# Editing an antibody Fv against a DUF3297 family protein

The target is a DUF3297 family protein from Oxalobacteraceae.

Target sequence: MNDTTHRPLFPDRLSIDPRSPYYNAAIFEHDVGIKLNDKERSDVEEYCISEGWVRVPAGKALDRKGNPLLMKVKGKVEPYYR

Starting Fv, with each chain numbered sequentially (H: marks heavy-chain residues, L: light-chain residues, and target residues have no prefix): VH: QVQLVQSGAEVKKPGSSVKVSCKASGGTLRNHIVSWVRQAPGQGLEWMGGIIPIFGITNYAQKFQGRVTITADESTSTAYMELSSLRSEDTAVYYCARQKIDTLDRVIELNPEFPIWGQGTTVTVSS VL: QSALTQPASVSASPGQSITISCTGTSSDIGRYDYVSWYQQHPGKAPKLLIFDVSKRPSGVSHRFSGSKSGNTASLTISGLQAEDEADYYCSSLTESFRWVFGTGTKVTVL

Backbone model:
């Protein structure tokens, strides 16, 4: 098999939430970086390359049920391995 | 078109509270962030806080934390700002402004193309 | 409070171009591209000129343009006209999901 399978290709959409259908444990065995519009971001919880967005926390804001609020920010998404 | 119509001018004594209303005429506040911004005479604009009525989420500037309460009544399309323990330096024009958002579950997307502002409410705090 | 820093005043003659700076931090101007500019004439509510750093709402003259670099945003007014005499404010979303305004700049048309 090809040794390139050591570091999985980045999918179009990826989430850090283990409960998400877009979670991928094999990717998170590595140190993952995200750039949005060529600028490094450390607060990304989910991205989609084809739709061109990231999801980040809206400060510490919670809804009335105590769930965190996320903010979708549009731009060019580039995941990479550090 | 949508207008934000604010309640009338108020004259208040130090130590009292004021509650200013902001009604959306011809529209809604539900899918918006409603912010309150004040401007003391000869001074700049100062963000006080805001509410996202669909989620009931409020955020306040640190300076006003503990003195300001922002609420919304979706049935009347009206937001309110109440400022307590008034002092002379609270004399200002108080504006409401709205900023459209798009929502999907607990994810918001800001759409800041057209913040709409109310006409302003003058609050005078004097002994 | 930690308002964004703007020059207190700028003046120029009709037809000239001016640029107003708005300096913040990595927690606001440098954090997101949610930077706006407002024009305010005396006795009036502020009017949105620029949002998302560089976008103009419909109905706003192409003479107004915005940009940013690092922690500093800029508003440029080209072809200065008498009606451009007003106060100008920047604003930014902060990392704490709060907004902050700049200190304001009075523009005088000579």
């Amino acid at each position: 098999m090809n040794d390139t399978t050591h570091r999985p290709l980045f999918p179009d959409r990826l989430s850090i939430d283990p409960r998400s259908p877009y979670y991928n444990a094999a990717i998170f065995e590595h140190d993952v970086g995200i750039k949005l519009n060529d600028k490094e971001r450390s607060d990304v919880e989910e991205y989609c390359i084809s739709e061109g967005w990231v999801r980040v926390p809206a400060g510490k804001a919670l809804d009335r049920k105590g769930n965190p609020l996320l903010m979708k920010v549009k731009g060019k998404v580039e995941p990479y391995y550090r | 078109q949508v207008q934000l119509v604010q309640s009338g001018a108020e004259v208040k004594k130090p130590g009292s509270s004021v509650k200013v209303s902001c009604k959306a005429s011809g529209g809604t506040l539900r899918n918006h962030i409603v912010s309150w911004v004040r401007q003391a005479p000869g001074q700049g604009l100062e963000w006080m806080g805001g509410i996202i009525p669909i989620f009931g989420i409020t955020n306040y500037a640190q300076k006003f934390q503990g003195r300001v309460t922002i609420t919304a009544d979706e049935s009347t399309s009206t937001a309110y700002m109440e400022l307590s323990s008034l002092r002379s330096e609270d004399t200002a024009v108080y504006y409401c402004a709205r900023q459209k958002i798009d929502t999907l579950d607990r994810v918001i997307e800001l759409n800041p193309e057209f913040p709409i502002w109310g006409q302003g409410t003058t609050v005078t705090v004097s002994s | 409070q930690s308002a964004l820093t703007q020059p207190a005043s700028v003046s120029a003659s009709p037809g000239q171009s001016i640029t107003i700076s708005c300096t913040g931090t990595s927690s606001d101007i440098g954090r997101y591209d949610y930077v706006s500019w407002y024009q305010q004439h005396p006795g009036k509510a502020p009017k949105l000129l620029i949002f998302d750093v560089s976008k103009r709402p419909s109905g706003v003259s192409h003479r107004f343009s915005g940009s940013k670099s690092g922690n500093t945003a800029s508003l440029t007014i080209s072809g200065l006209q008498a009606e451009d005499e007003a106060d100008y404010y920047c604003s930014s979303l902060t990392e704490s999901f709060r907004w902050v305004f700049g200190t304001g700049t009075k523009v005088t048309v000579l």

Every structure and every statement about binding here comes from computational prediction, not from measurement.

## Step 1: H:I108L

With H:I108L in CDR-H3, interaction with the target is predicted to be disfavoured, so the starting design remains the reference, the best design so far.

H:I108 rests against L69 and M71, and its backbone hydrogen-bonds to the backbones of L70 and K72, pairing with a target strand. Leucine keeps all of this, though L:Y34 loses touch with M71. Isoleucine branches right beside the backbone, which suits extended strands, so the cost may lie in shape and backbone preference.

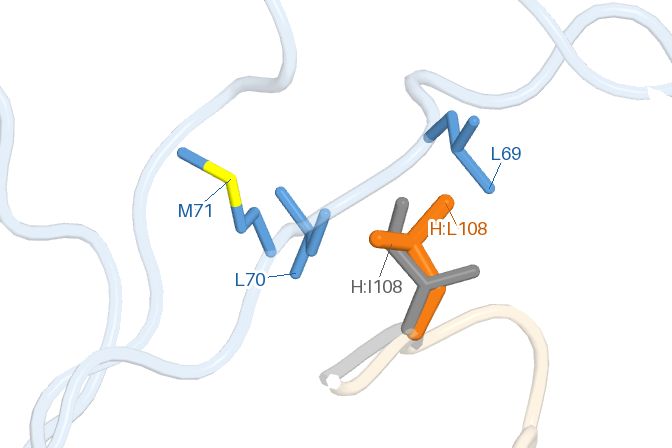
H:I108L beside L69, L70 and M71, with the old side chain in gray, the new one in orange and target residues in blue. Throughout, dashed lines are the polar contacts of just the one model drawn; some don't hold up in repeat predictions, and the text doesn't count them.

## Step 2: L:D33Y

The interaction made by the CDR-L1 variant L:D33Y is predicted to lose strength against the reference, and the aspartate stays.

L:D33 only grazes N37, whereas tyrosine lies against both N37 and G75. L:Y34 also gains contacts with V73 and the K74 backbone, and H:R106 reaches L69. But H:I108 loses M71, H:I57 loses L62 and H:R106 loses N67. The ring seems to buy light-chain contact at the expense of the heavy chain's fit.

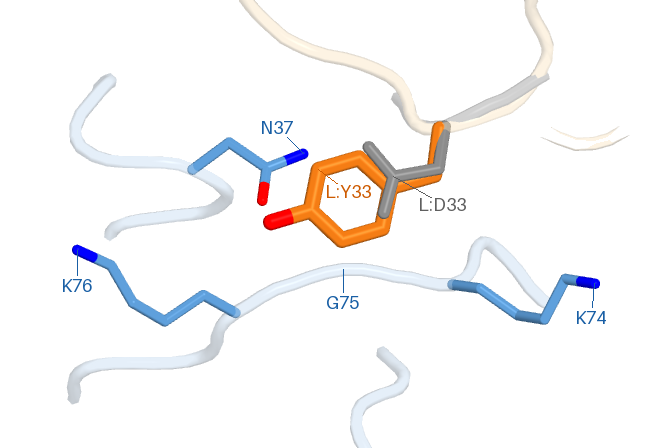
L:D33Y near N37, K74, G75 and K76, with the old binder laid onto the new pose.

## Step 3: L:G30V

Relative to the reference, L:G30V in CDR-L1 seems to strongly disfavour complex formation in the prediction, and it is dropped.

The glycine backbone hydrogen-bonds to K39, in a target loop. Valine makes no lasting contact, the binder settles differently, and H:I57 comes away from L62 and L69 while H:R106 leaves N67. Glycine permits backbone angles and close approaches that valine does not, and this loop may depend on them.

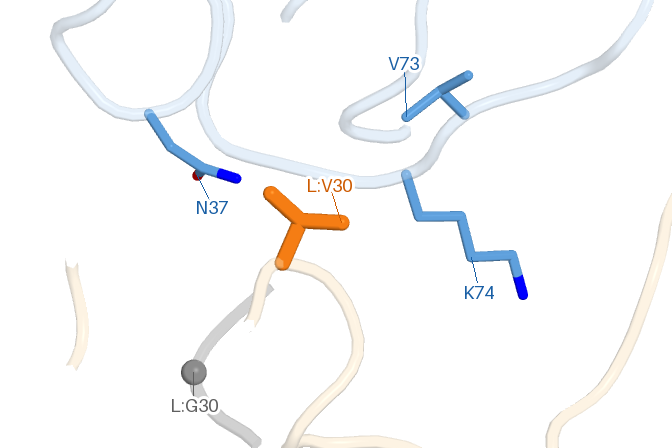
L:G30V near N37, V73 and K74, with the old binder laid onto the new pose.

## Step 4: H:L110K

The CDR-H3 variant H:L110K is expected to bind far less avidly than the reference, so leucine is retained.

H:L110 is one of several nonpolar or aromatic side chains gathered around M71. The lysine variant cannot be placed reliably on the target, leaving no new contacts to interpret. A charge probably fits badly in this greasy cluster, especially on a strand that already carries K72 and K74.

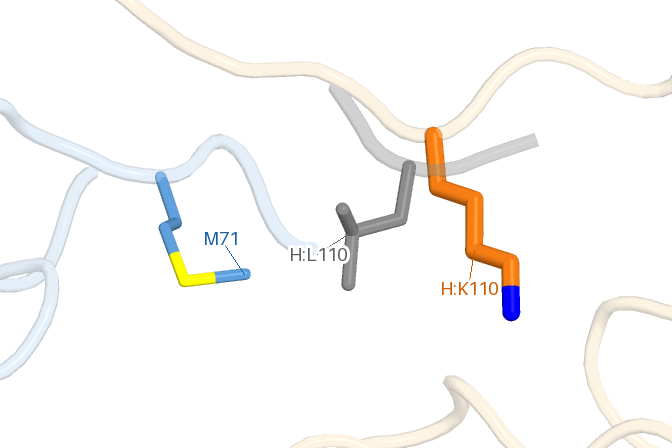
H:L110K next to the target's M71.

## Step 5: H:I108R

The predicted effect of H:I108R, in CDR-H3, is a large reduction in target engagement. The reference is unchanged.

Isoleucine supplies both strand pairing and hydrophobic contact with L69 and M71. With arginine, no trustworthy binding arrangement emerges. Leucine was already a setback here, and a long, charged side chain presumably adds the cost of shedding water against residues that cannot replace it.

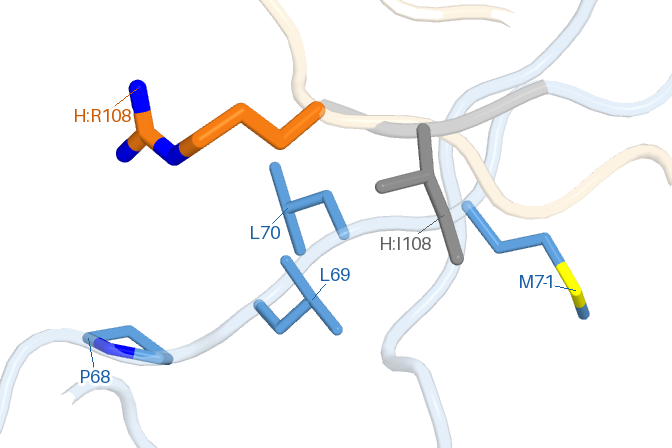
H:I108R near P68, L69, L70 and M71, with the variant laid onto the earlier design's pose.

## Step 6: H:R106I

H:R106I, also in CDR-H3, seems to hurt predicted binding and is not carried forward.

The arginine lies against N67, and its backbone hydrogen-bonds to that of L70. Isoleucine keeps the backbone bond but touches D63 instead of N67. Both are polar loop residues, so this end of the pairing plausibly suits a long, charged side chain better than a short hydrophobic one.

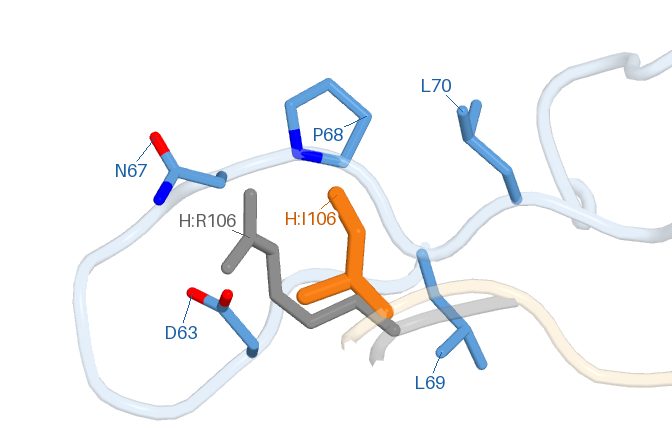
H:R106I near D63, N67, P68, L69 and L70.

## Step 7: H:P115I

With H:P115I, near the end of CDR-H3, interaction with the target is predicted to be favoured. This variant becomes the reference.

Neither proline nor isoleucine has a persistent contact with the target, and the only change elsewhere is that H:R106 leaves N67. The contacts do not explain the gain. Removing proline's backbone constraint might help the long loop settle, but that is conjecture.

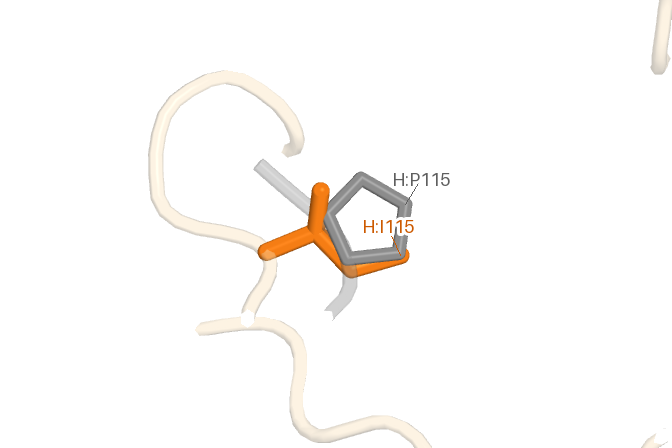
H:P115I, with no target residue close enough to be drawn.

## Step 8: H:T58A

The interaction made by the CDR-H2 variant H:T58A is predicted to keep about the strength of the reference, which retains its threonine.

Neither residue engages the target consistently. The threonine's hydroxyl and methyl groups appear to contribute little, even though its neighbour H:I57 is in the interface.

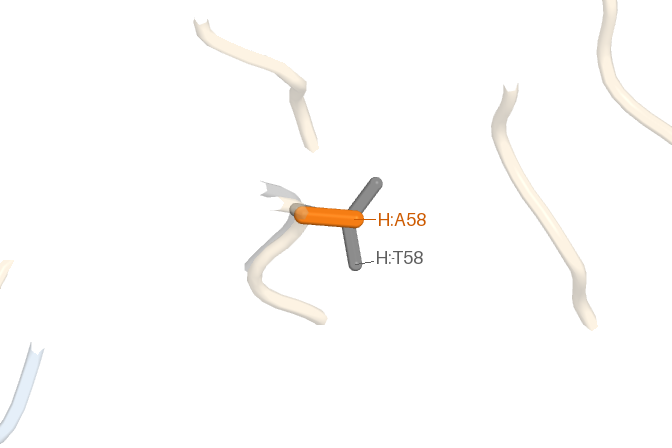
H:T58A, with no target residue near enough to show.

## Step 9: H:I54Y

Relative to the reference, H:I54Y in CDR-H2 seems to leave predicted complex formation unaffected, and it is not adopted.

In the reference, the H:I54 backbone hydrogen-bonds to R64. Tyrosine only brushes that residue. An aromatic ring can stack against arginine, but no such pairing develops, and the lost hydrogen bond appears to matter little.

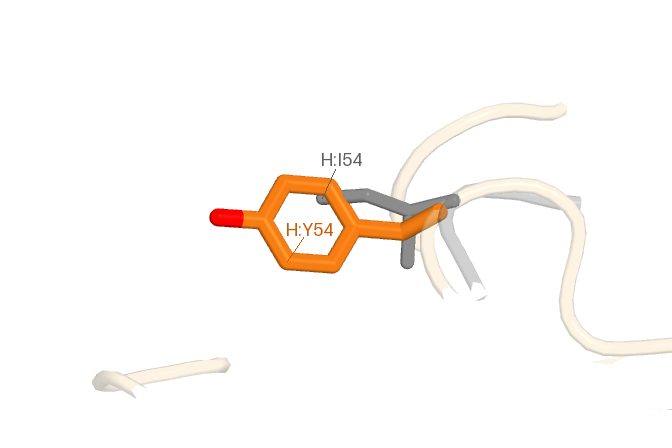
H:I54Y, with no target residue within drawing range.

## Step 10: L:Y34F

The CDR-L1 variant L:Y34F is expected to bind more avidly than the reference, and it takes over that role, carrying H:P115I with it.

The tyrosine sits against M71 and hydrogen-bonds to the K72 backbone. Phenylalanine keeps the methionine contact and gives up the bond. A partly buried hydroxyl must repay the cost of leaving water, and this one may not, making a plain ring the better match.

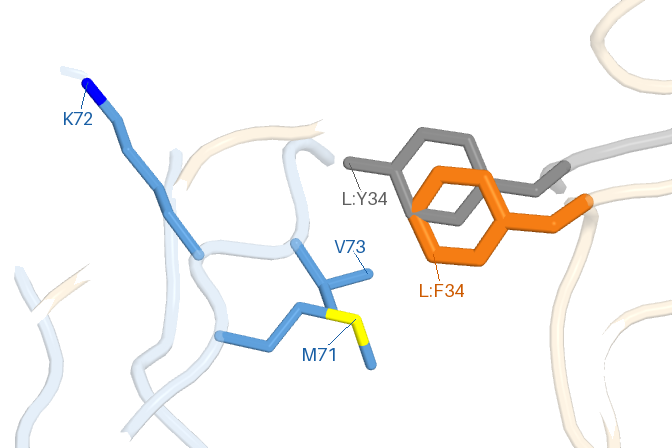
L:Y34F beside M71, K72 and V73.

## Step 11: L:E95K

For L:E95K in CDR-L3, predicted target engagement is comparable to the reference, so glutamate stays.

Both side chains make only glancing contact with G59. That a full charge reversal has so little effect suggests the position is largely exposed to solvent in this pose.

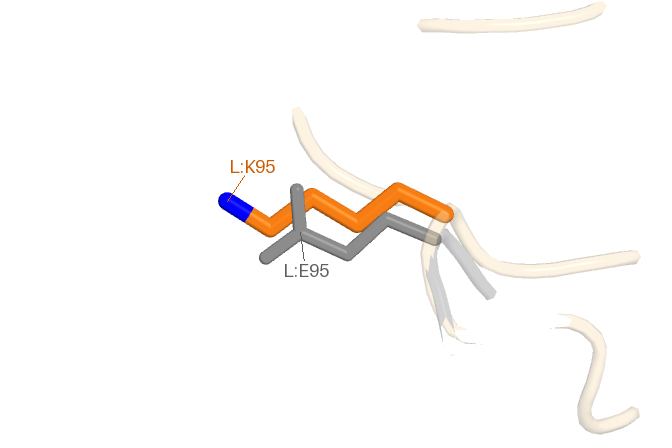
L:E95K, with no target residue close enough to appear.

## Step 12: H:D105G

H:D105G, in CDR-H3, seems not to matter for predicted binding, and the reference stands.

Neither aspartate nor glycine holds on to the target. Elsewhere, H:I54 loses its backbone bond to R64 and H:R106 loses its packing against L70. Those contacts appear dispensable here, in keeping with what step 9 suggests about R64.

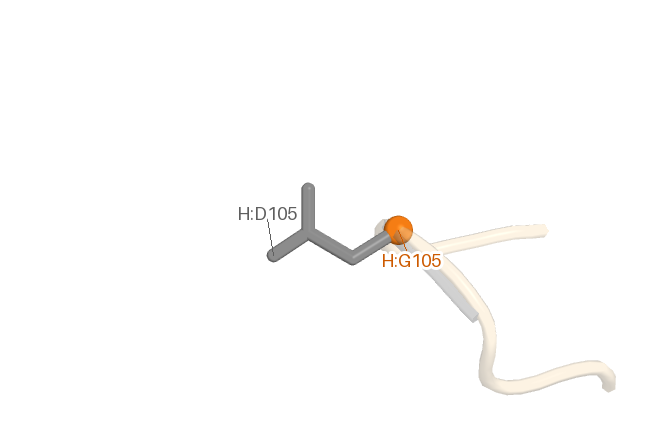
H:D105G, with no target residue nearby to draw.

## Step 13: L:R31A

With L:R31A in CDR-L1, interaction with the target is predicted to be favoured. It joins H:P115I and L:Y34F in a new reference.

The arginine forms a salt bridge with D43 and a backbone hydrogen bond to R41, but it also holds its positive charge close to that of R41. With alanine the binder repositions, and the backbone bonds to N37 instead. L:Y32 gains contact with L36 and a hydrogen bond to R41, and L:D33 bonds to N37. In exchange, L:Y32 and L:F34 leave M71, and H:E109 loses its salt bridge to K74.

Relieving the repulsion and removing bulk probably let CDR-L1 find a better seat, one worth more than the lost salt bridges.

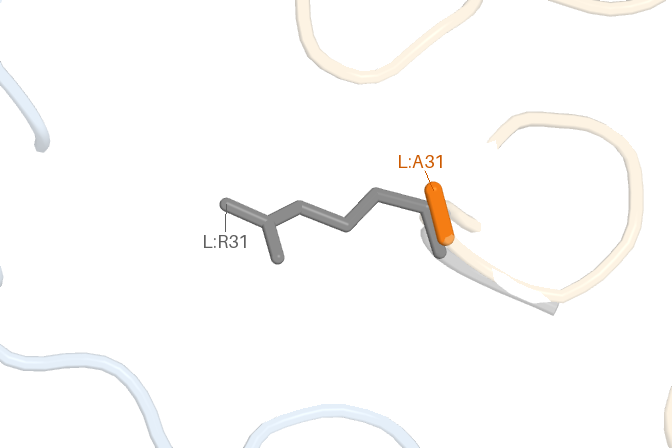
L:R31A, with the old binder laid onto the new pose and no target residue close enough to be drawn.

## Step 14: H:E109W

The interaction made by the CDR-H3 variant H:E109W is predicted to lose a great deal of strength against the reference, so glutamate is kept.

H:E109 lies along K72 and forms a salt bridge with it. Tryptophan keeps the contact but cannot pair with the charge. CDR-L1 also slips back toward its earlier arrangement: L:G30 bonds to K39 again, L:A31 trades N37 for R41, and L:Y32 returns to M71, losing L36 and its hydrogen bond to R41. The missing salt bridge and this rearrangement may both contribute.

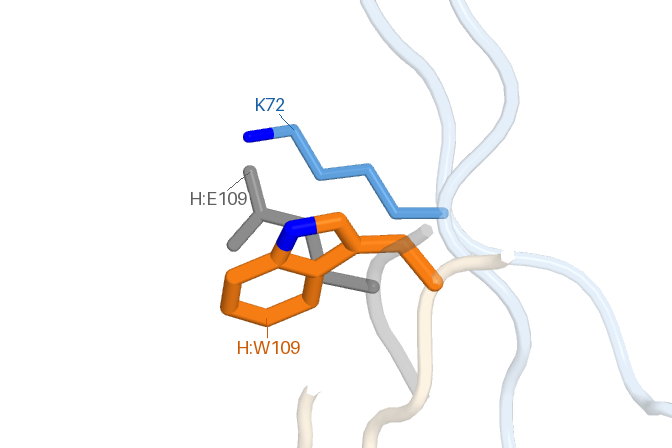
H:E109W next to the target's K72.

## Step 15: H:I108W

Relative to the reference, H:I108W in CDR-H3 seems to disfavour complex formation in the model, and it is set aside.

Tryptophan preserves the backbone pairing with L70 and K72 and still touches M71, but it loses L69. The cluster around M71 reshuffles, with L:F34 and L:L93 coming into contact and H:L110 dropping out. Together with the leucine and arginine results, this suggests that the site wants isoleucine's compact shape as well as its hydrophobicity.

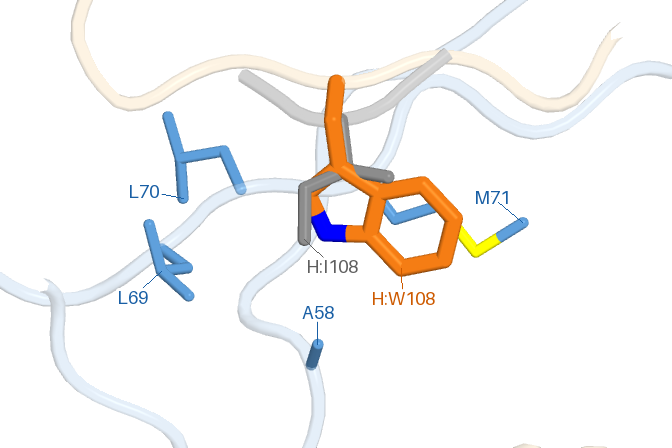
H:I108W among A58, L69, L70 and M71.

## Step 16: H:I57L

The CDR-H2 variant H:I57L is expected to bind about as well as the reference, which keeps its isoleucine.

Both isomers rest against A61 in a target loop, and in the variant H:R106 picks up a contact with D63. The swap that is costly at H:I108 is tolerated here, probably because this peripheral contact is less demanding about shape.

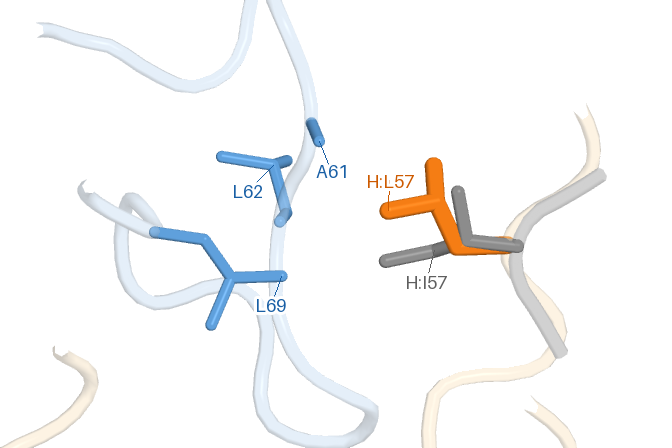
H:I57L near A61, L62 and L69.

## Step 17: L:Y32F

The predicted effect of L:Y32F, in CDR-L1, is reduced target engagement, so tyrosine remains.

Both rings fit against L36, R41 and V73, but only tyrosine hydrogen-bonds to R41. With the other contacts unchanged, the hydroxyl is the likely difference. The same replacement helps the prediction in step 10, so the worth of a hydroxyl seems to depend on its partner and surroundings.

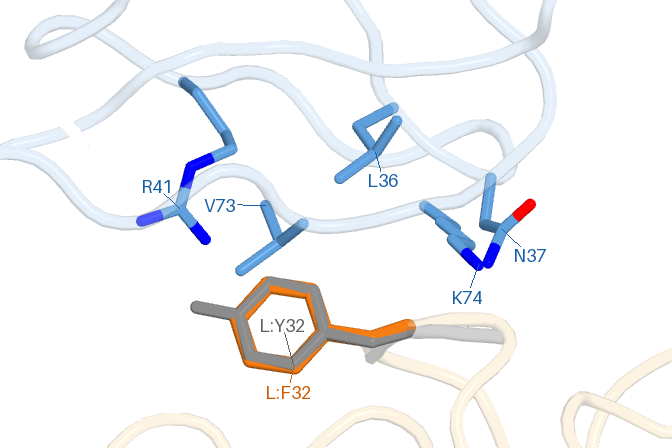
L:Y32F among L36, N37, R41, V73 and K74.

## Step 18: H:I54Q

H:I54Q, in CDR-H2, seems to make no real difference to predicted binding, and the reference is retained.

By now H:I54 has no regular contact with the target, and glutamine merely skims R64. Like tyrosine before it, it finds little to hold at this edge of the site.

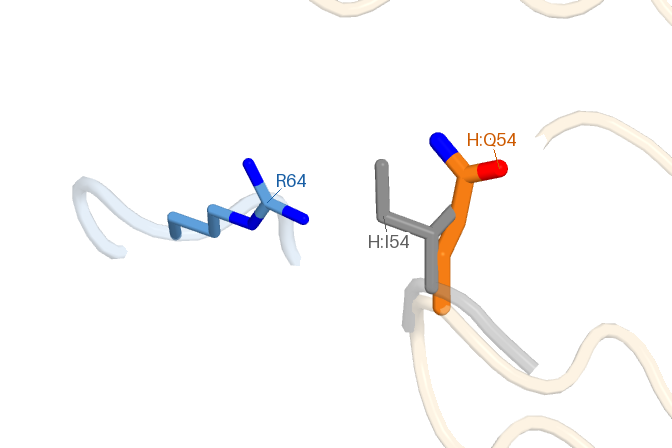
H:I54Q near the target's R64.

## The final design

The best design is the reference from step 13, carrying H:P115I, L:Y34F and L:R31A. It is predicted to bind far better than the starting Fv, and its interface is modelled with confidence.

Final sequence: VH: QVQLVQSGAEVKKPGSSVKVSCKASGGTLRNHIVSWVRQAPGQGLEWMGGIIPIFGITNYAQKFQGRVTITADESTSTAYMELSSLRSEDTAVYYCARQKIDTLDRVIELNPEFIIWGQGTTVTVSS VL: QSALTQPASVSASPGQSITISCTGTSSDIGAYDFVSWYQQHPGKAPKLLIFDVSKRPSGVSHRFSGSKSGNTASLTISGLQAEDEADYYCSSLTESFRWVFGTGTKVTVL

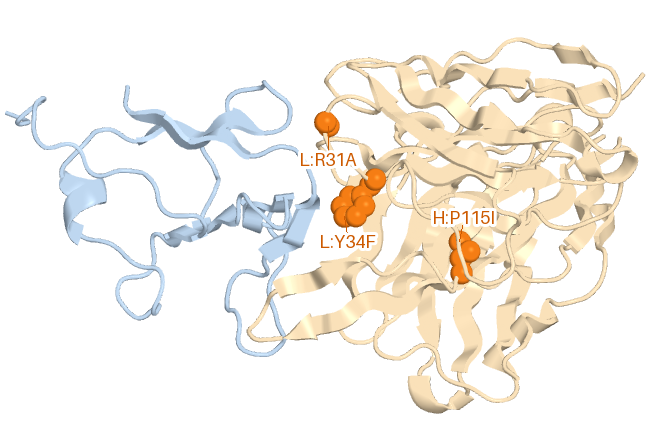
The whole final complex, with the target in pale blue, the binder in pale orange and the side chains that differ from the start as orange spheres.

## What this target wants from a binder

The predictions favour a CDR-H3 that pairs with the target strand from L70 to K72, through the backbones of H:R106 and H:I108. Isoleucine is the best residue tried at H:I108, against L69 and M71. Hydrophobic H:L110 and L:F97 also cover M71, while H:V107 meets R55 and L70. Complementary charges flank this core: H:E109 pairs with K72, and in the final model H:R106 pairs with E45.

On the light chain, they favour glycine at L:G30, a small neutral residue at L:A31, and a tyrosine at L:Y32 that can bond to R41. L:F34 does better without a hydroxyl and ends up against V73 and K74. L:D33 bonds to N37 and the K74 backbone, and L:D52 forms a salt bridge with K74.

Away from the target, isoleucine is preferred to proline at H:I115, for reasons the contacts do not reveal. H:I54, H:I57, H:T58, H:D105 and L:E95 tolerate the replacements tried, although L:E95 pairs with K39 in the final model and is untested in that pose.

The predictions argue against positive charge in the cluster around M71 or beside R41, against bulky rings at H:I108, H:E109 and L:D33, and against trading the charge of H:R106 or H:E109 for hydrophobic contact.